User: What chemical problem does this site pose for a binder?

Model: The target, an Orn/Lys/Arg decarboxylase C-terminal domain-containing protein from Pseudomonadota, presents a proline-rich loop beside a helix bearing tyrosines. A binder must cover this largely nonpolar surface while accommodating scattered charges and backbone polar groups. Every structure and outcome here is a computed prediction, not a laboratory measurement.

User: The target sequence is: MTLDDLAERAVATGVVPYPPGIPLLMPGENAGPADGPILGYLKALEAYDLRFPGFTHDTHGVEVEEGVYHVYCLTQ

The starting design, a 92-residue helical minibinder, is: GPEQEEKDKKEVKRQYDKFQKEQTKIHRDYAKRGYTKKNFKKAIKKMKKILKKAKKLAKKYKSLNFDILDYILENLELAIMLLKVLAVKANQ

The two are predicted to dock like this:
């Protein structure tokens, strides 16, 4: 799922930004509302990576395809 | 001139490396002390001090049009944003 589709969904795997290596989301945790702090941060990180290729962050649990973040969800 | 511009870019890169080391120390400190709301809030204050220094650096070298200056500022803003989220979640 893209970040736009992630609102109020439970993630299948943990989402862990590096730095610092602390889970932002645990497996099974709800990502919160579209305008919430978790999705706000992830969207900002996605935009940052697009602006600064070569300085991208490493976020475990996120697949990146052409600069777009994809997260696996439990709802199916 | 070109020689002075090269010196200025090297100084910006040196300051960037210094800011990255300071950020690493902040992450290491709260990892040792515990993942608590109090410690994340302390980390935010320290990151904001680095951001203040980075804004002064970006203003001083604005004429270089050196894209690493934008990178430095956005990297610090992202670090602060993440710490704010972690502080909210820390009451588990």
């Amino acid at each position: 799922m893209t970040l736009d589709d992630l609102a109020e969904r439970a993630v299948a795997t943990g989402v862990v930004p590096y730095p610092p290596g602390i889970p932002l989301l645990m497996p099974g945790e709800n990502a919160g509302p579209a305008d919430g702090p978790i999705l706000g941060y992830l969207k900002a990180l996605e935009a940052y990576d697009l602006r600064f290729p070569g300085f991208t962050h490493d976020t475990h649990g996120v697949e990146v395809e052409e600069g777009v973040y994809h997260v696996y969800c439990l709802t199916q | 001139g070109p020689e002075q511009e090269e010196k200025d870019k090297k100084e910006v890169k040196r300051q960037y490396d210094k800011f990255q080391k300071e950020q690493t120390k902040i992450h290491r400190d709260y990892a040792k002390r515990g993942y608590t709301k109090k410690n994340f809030k302390k980390a935010i204050k320290k990151m904001k001090k680095i951001l203040k220094k980075a804004k002064k650096l970006a203003k001083k070298y604005k004429s270089l049009n050196f894209d690493i200056l934008d990178y430095i500022l956005e990297n610090l803003e992202l670090a602060i944003m993440l710490l704010k989220v972690l502080a909210v979640k820390a009451n588990q």

The first trial replaces binder Met81, in helix 3, with Leu. What happens?

Model: Predicted binding is essentially unchanged. Met81 rests against the target's Tyr41 and Ala44, while the shorter Leu keeps only Tyr41, suggesting that the Ala44 contact is dispensable. The starting design remains the running best.

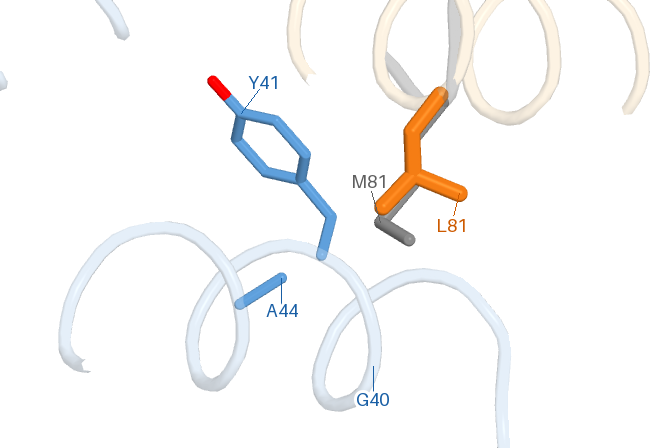
Met81 to Leu near target Gly40, Tyr41 and Ala44, with the old side chain gray, the new one orange and target residues blue. These views use one predicted model apiece and draw its polar contacts as dashes; only those that persist from model to model count as bonds in the text.

User: What about Asp70 to Ser with Val85 to Gln, both in helix 3?

Model: The pair is disfavored by the calculation and dropped. Asp70 lies against target Phe52, and Val85 against target Leu24 and Pro37. Afterward the binder cannot be placed reliably, so the new contacts are unknown. Polar Gln may suit that nonpolar patch poorly, but neither replacement is isolated.

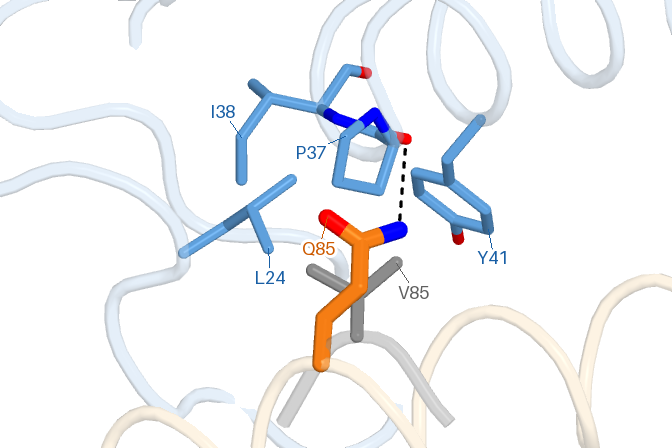
Val85 to Gln beside target Leu24, Pro37, Ile38 and Tyr41.

User: And Asn75 to Asp, in the same helix?

Model: This is predicted to improve binding and becomes the running best. Asn only grazes the target's Tyr48 and His57, whereas Asp settles against Tyr48 and hydrogen-bonds to His57. The two are similar in size, so the carboxylate probably helps as a stronger hydrogen-bond acceptor.

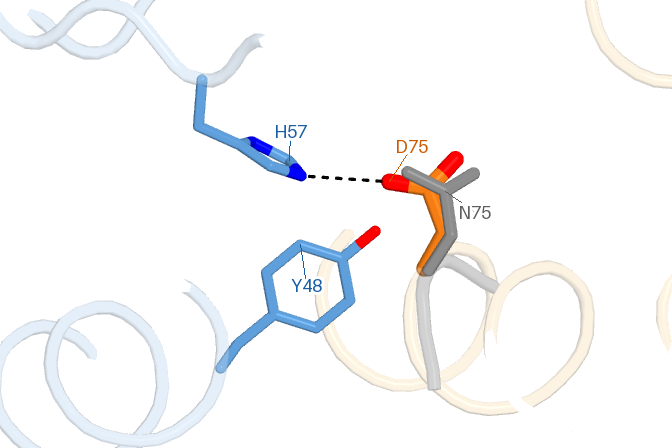
Asn75 to Asp with target Tyr48 and His57.

User: How does His27 to Tyr, in helix 1, fare?

Model: It is expected to enhance affinity greatly and is carried forward. His contacts target Pro20, while Tyr spans Pro19 and Pro20, plausibly because a broad aromatic face stacks well on proline rings. Binder Tyr30 leaves target Ile22, but binder Lys32 now meets that residue and hydrogen-bonds to the Pro20 backbone.

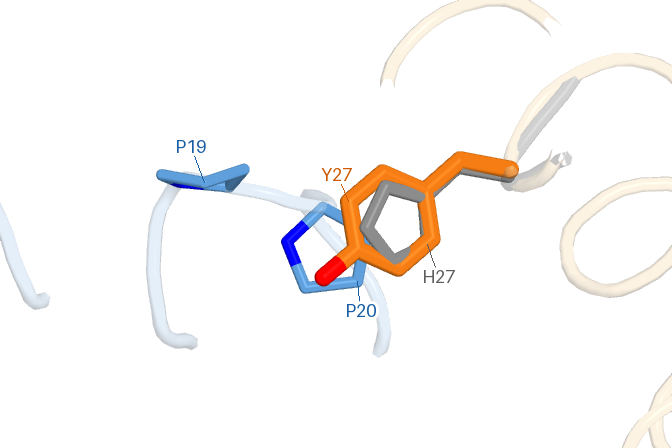
His27 to Tyr at target Pro19 and Pro20.

User: Next is Phe40 to Tyr in helix 2, with Glu74 to Asp in helix 3.

Model: Together they underperform in silico and are discarded. Phe40 sits against target Ile22, which Tyr merely brushes, and binder Lys32 loses its loop contacts. Asp74 retains Glu's contacts with target Tyr48 and Phe52 and its salt bridge to Arg51. That points toward disruption at the loop, though either replacement could be responsible.

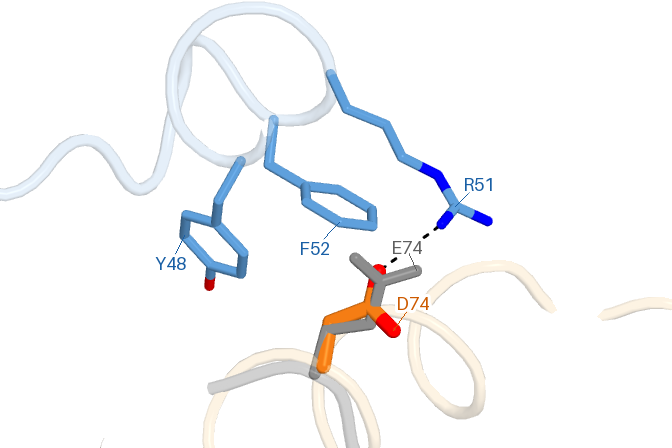
Glu74 to Asp among target Tyr48, Arg51 and Phe52.

User: What does Val85 to Ile do?

Model: It leaves predicted binding about the same, so Val stays. In the running best, Val touches target Leu24, Pro37 and Ile38. The larger Ile adds Tyr41, while binder Met81 loses target Ala44. Either branched hydrocarbon seems to suit this patch.

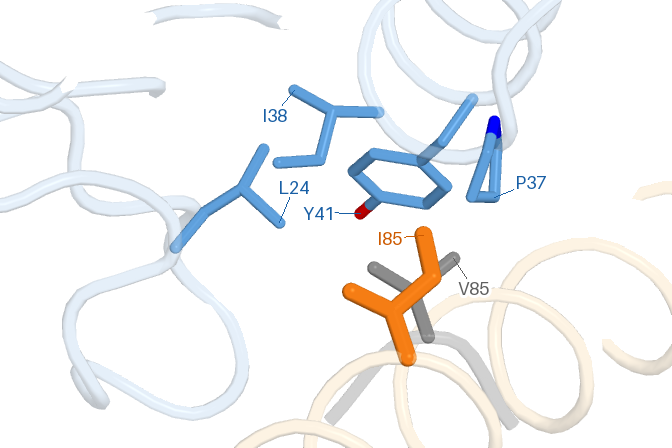
Val85 to Ile against target Leu24, Pro37, Ile38 and Tyr41.

User: And Asp17 to Lys, in helix 1?

Model: The calculation is indifferent, and Asp is retained. Neither side chain makes a lasting contact with the target, which probably explains why reversing the charge matters so little.

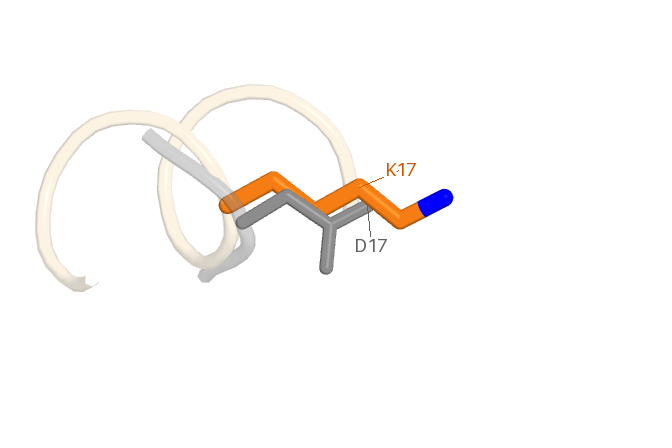
Asp17 to Lys, with no target residue near enough to draw.

User: What of Met81 to His with Leu86 to Val, both in helix 3?

Model: Predicted binding is reduced, and neither is kept. His81 keeps target Tyr41 but loses Ala44, while Val86, like Leu, touches target Ile22. Binder Tyr27 also loses target Pro19, and binder Lys32 lets go of the loop. Since Leu81 gives up Ala44 harmlessly, the more polar His or smaller Val may be unsettling the loop contacts.

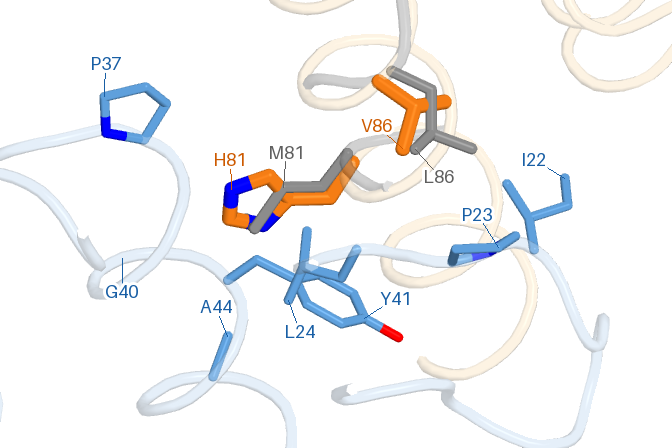
Met81 to His and Leu86 to Val near target Ile22, Leu24, Tyr41 and Ala44.

User: How about Asp70 to Tyr?

Model: Predicted affinity holds roughly level, so Asp remains. Both residues lie against target Phe52, and the aromatic ring finds no additional partner.

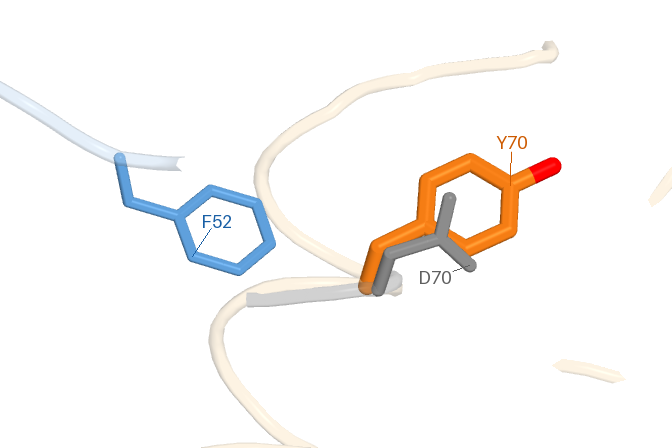
Asp70 to Tyr beside target Phe52.

User: And Tyr16 to Leu, in helix 1?

Model: This is neither favored nor disfavored, and Tyr stays. Tyr only skims target Phe55, and Leu has no persistent contact, so there seems to be little to lose.

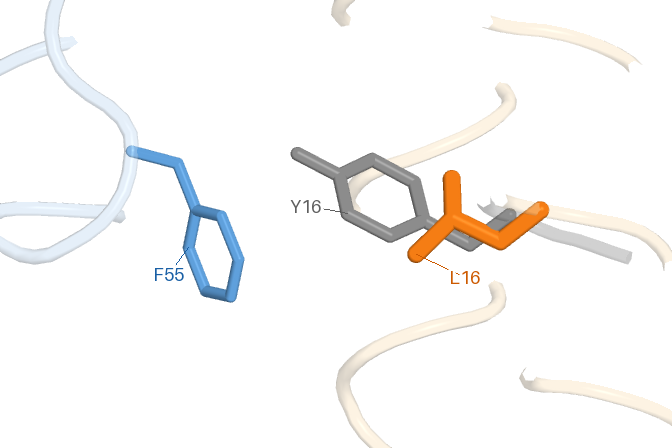
Tyr16 to Leu near target Phe55.

User: What happens with Glu74 to His and Leu78 to Tyr, in helix 3?

Model: The combination is predicted to impair binding and is set aside. His74 still meets target Tyr48 and Phe52, but a hydrogen bond replaces the Arg51 salt bridge. Leu78 contacts target Ala44, Leu45 and Tyr48, whereas Tyr misses Leu45. Binder Asp75 also loses target Tyr48 and His57. Lost charge, added bulk or both could explain it.

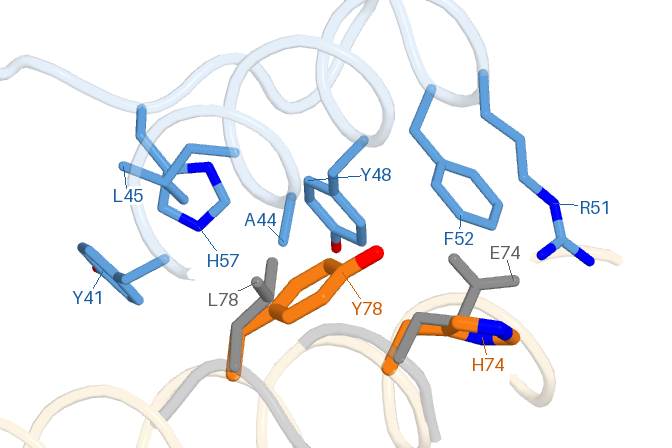
Glu74 to His and Leu78 to Tyr around target Ala44, Leu45, Tyr48, Arg51 and His57.

User: And Asp75 to Ile?

Model: Ile underperforms in silico, so Asp stays. Ile touches target Tyr48 and His57 but cannot form Asp's hydrogen bond, and binder Leu82 loses target Pro17. Taken with the Asn result, this suggests that the position rewards a strong acceptor over simple contact.

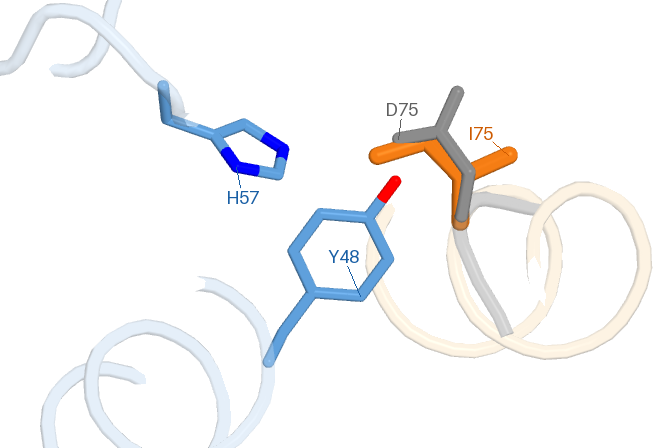
Asp75 to Ile with target Tyr48 and His57.

User: What about Leu78 to Val?

Model: It is expected to reduce affinity and is not adopted. Val keeps target Tyr48 and picks up Tyr41, but loses Ala44 and Leu45. The binder's Glu74 salt bridge and Asp75 hydrogen bond also disappear. Leu's reach may seat helix 3 so that those polar links can form.

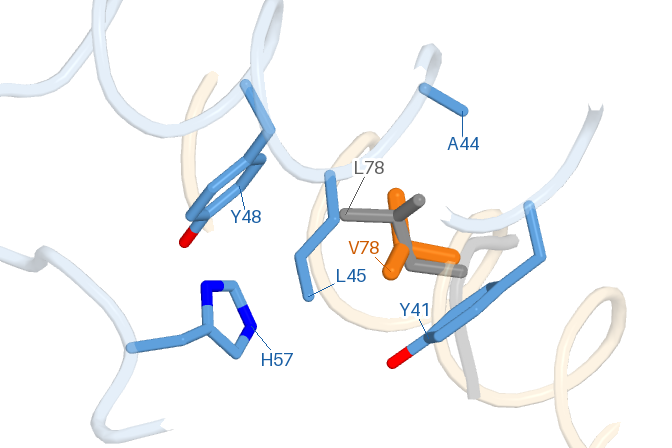
Leu78 to Val facing target Tyr41, Ala44, Leu45, Tyr48 and His57.

User: How does Gln23 to Glu in helix 1, with Tyr71 to Ala in helix 3, compare?

Model: The pair is favored by the calculation and becomes the running best. Gln23 has no stable contact, and Glu just brushes target Pro19. Tyr71 lies against target Tyr48, Phe52 and Phe55. Ala keeps both phenylalanines, and its backbone hydrogen-bonds to Tyr48, while binder Tyr16 now rests on Phe55. Removing the ring may allow a closer approach, but the credit cannot be divided.

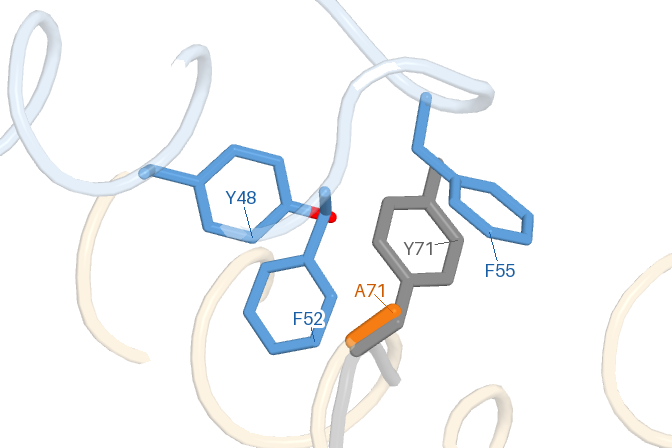
Tyr71 to Ala among target Tyr48, Phe52 and Phe55.

User: And Asp70 to Asn?

Model: Predicted binding barely moves, and Asp is kept. In the running best, Asp70 contacts target Phe52 and also forms a salt bridge with Arg51. Neutral Asn keeps only Phe52. The bridge seems expendable, perhaps because binder Glu74 also pairs with that arginine.

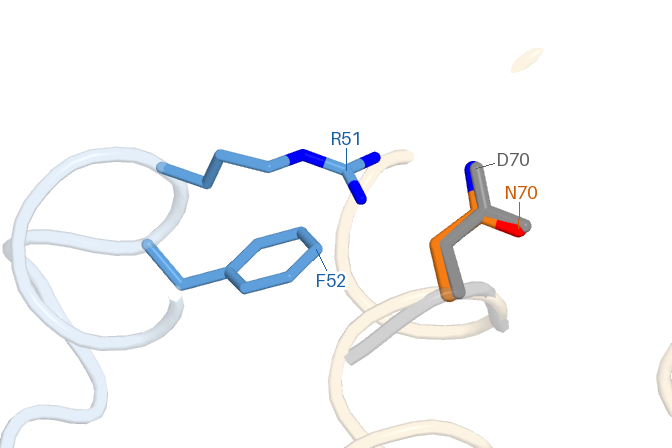
Asp70 to Asn beside target Arg51 and Phe52.

User: What does Tyr27 to Met do?

Model: The calculation disfavors it, so Tyr stays. Met, like the original His, reaches target Pro20 but not Pro19. Binder Lys32 and Phe40 lose their loop contacts, although binder Arg28 gains a hydrogen bond to the Pro20 backbone and binder Ala31 meets target Ile22. Covering both prolines again appears to matter.

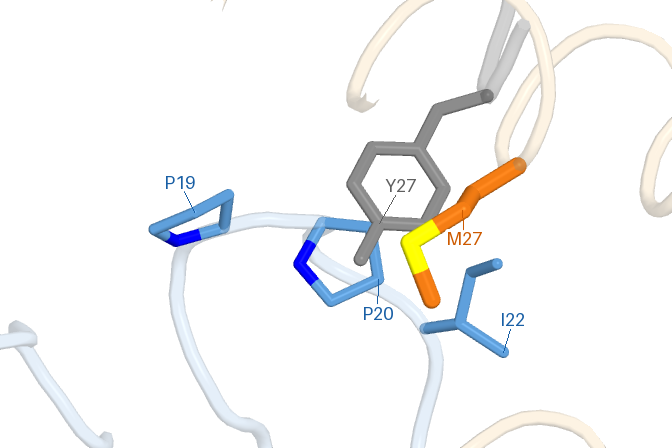
Tyr27 to Met at target Pro19, Pro20 and Ile22.

User: And Asp67 to Ser with Val85 to Ile, both in helix 3?

Model: Predicted binding is about unchanged, and neither is carried forward. Asp67 and Ser both only graze target Phe52. Ile85 adds target Ile38 and Tyr41 to Val's Leu24 and Pro37, once more without evident benefit.

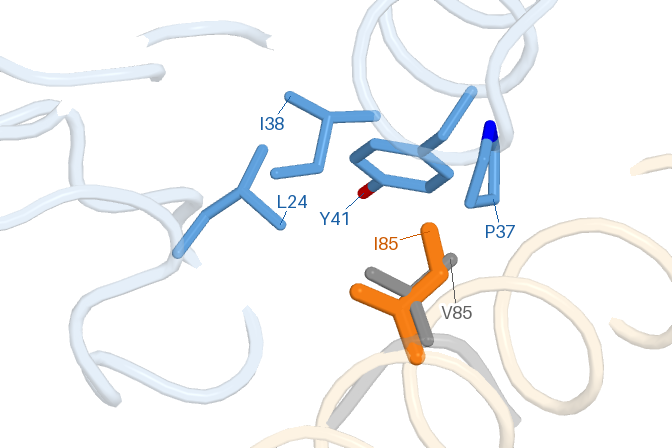
Val85 to Ile beside target Leu24, Pro37, Ile38 and Tyr41.

User: Which design is best overall?

Model: The one combining Gln23 to Glu, His27 to Tyr, Tyr71 to Ala and Asn75 to Asp. It far outperforms the starting design in silico, with a confidently predicted interface.

Its sequence is: GPEQEEKDKKEVKRQYDKFQKEETKIYRDYAKRGYTKKNFKKAIKKMKKILKKAKKLAKKYKSLNFDILDAILEDLELAIMLLKVLAVKANQ

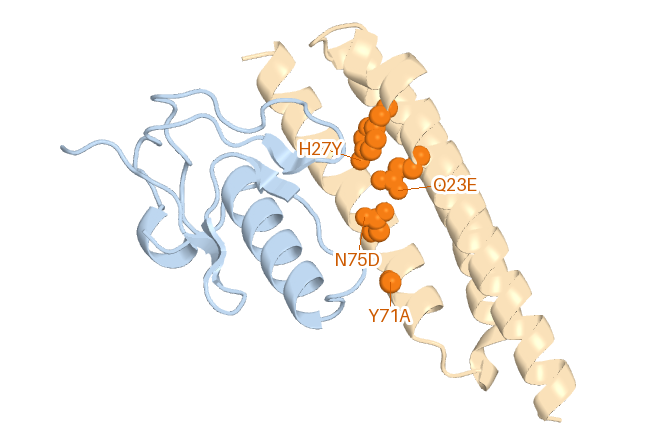
The final complex, with the target pale blue, the binder pale orange and side chains that differ from the start as orange spheres.

User: So what does this target want from a binder?

Model: At the target's loop, the predictions favor a broad aromatic, binder Tyr27, across Pro19 and Pro20. Binder Lys32, Tyr35, Phe40 and Leu86 surround target Ile22, while binder Lys89 bonds to the target's Leu24 backbone and Glu29.

Along the target's helix, they favor nonpolar side chains on the binder: Leu78, Met or Leu at 81, Leu82, and Val or Ile at 85. Beside these belong acids, binder Asp75 for target His57 and probably Glu74 for target Arg51. A small Ala71 suits the target's aromatic cluster, though it is tested only alongside Glu23. Binder positions 16, 17, 67 and 70 look tolerant.

The predictions argue against His or Met at binder position 27, Asn or Ile at 75, and Val at 78. With less certainty, since they come from paired replacements, they also discourage Tyr at 40 or 78 and polar side chains at 81 or 85.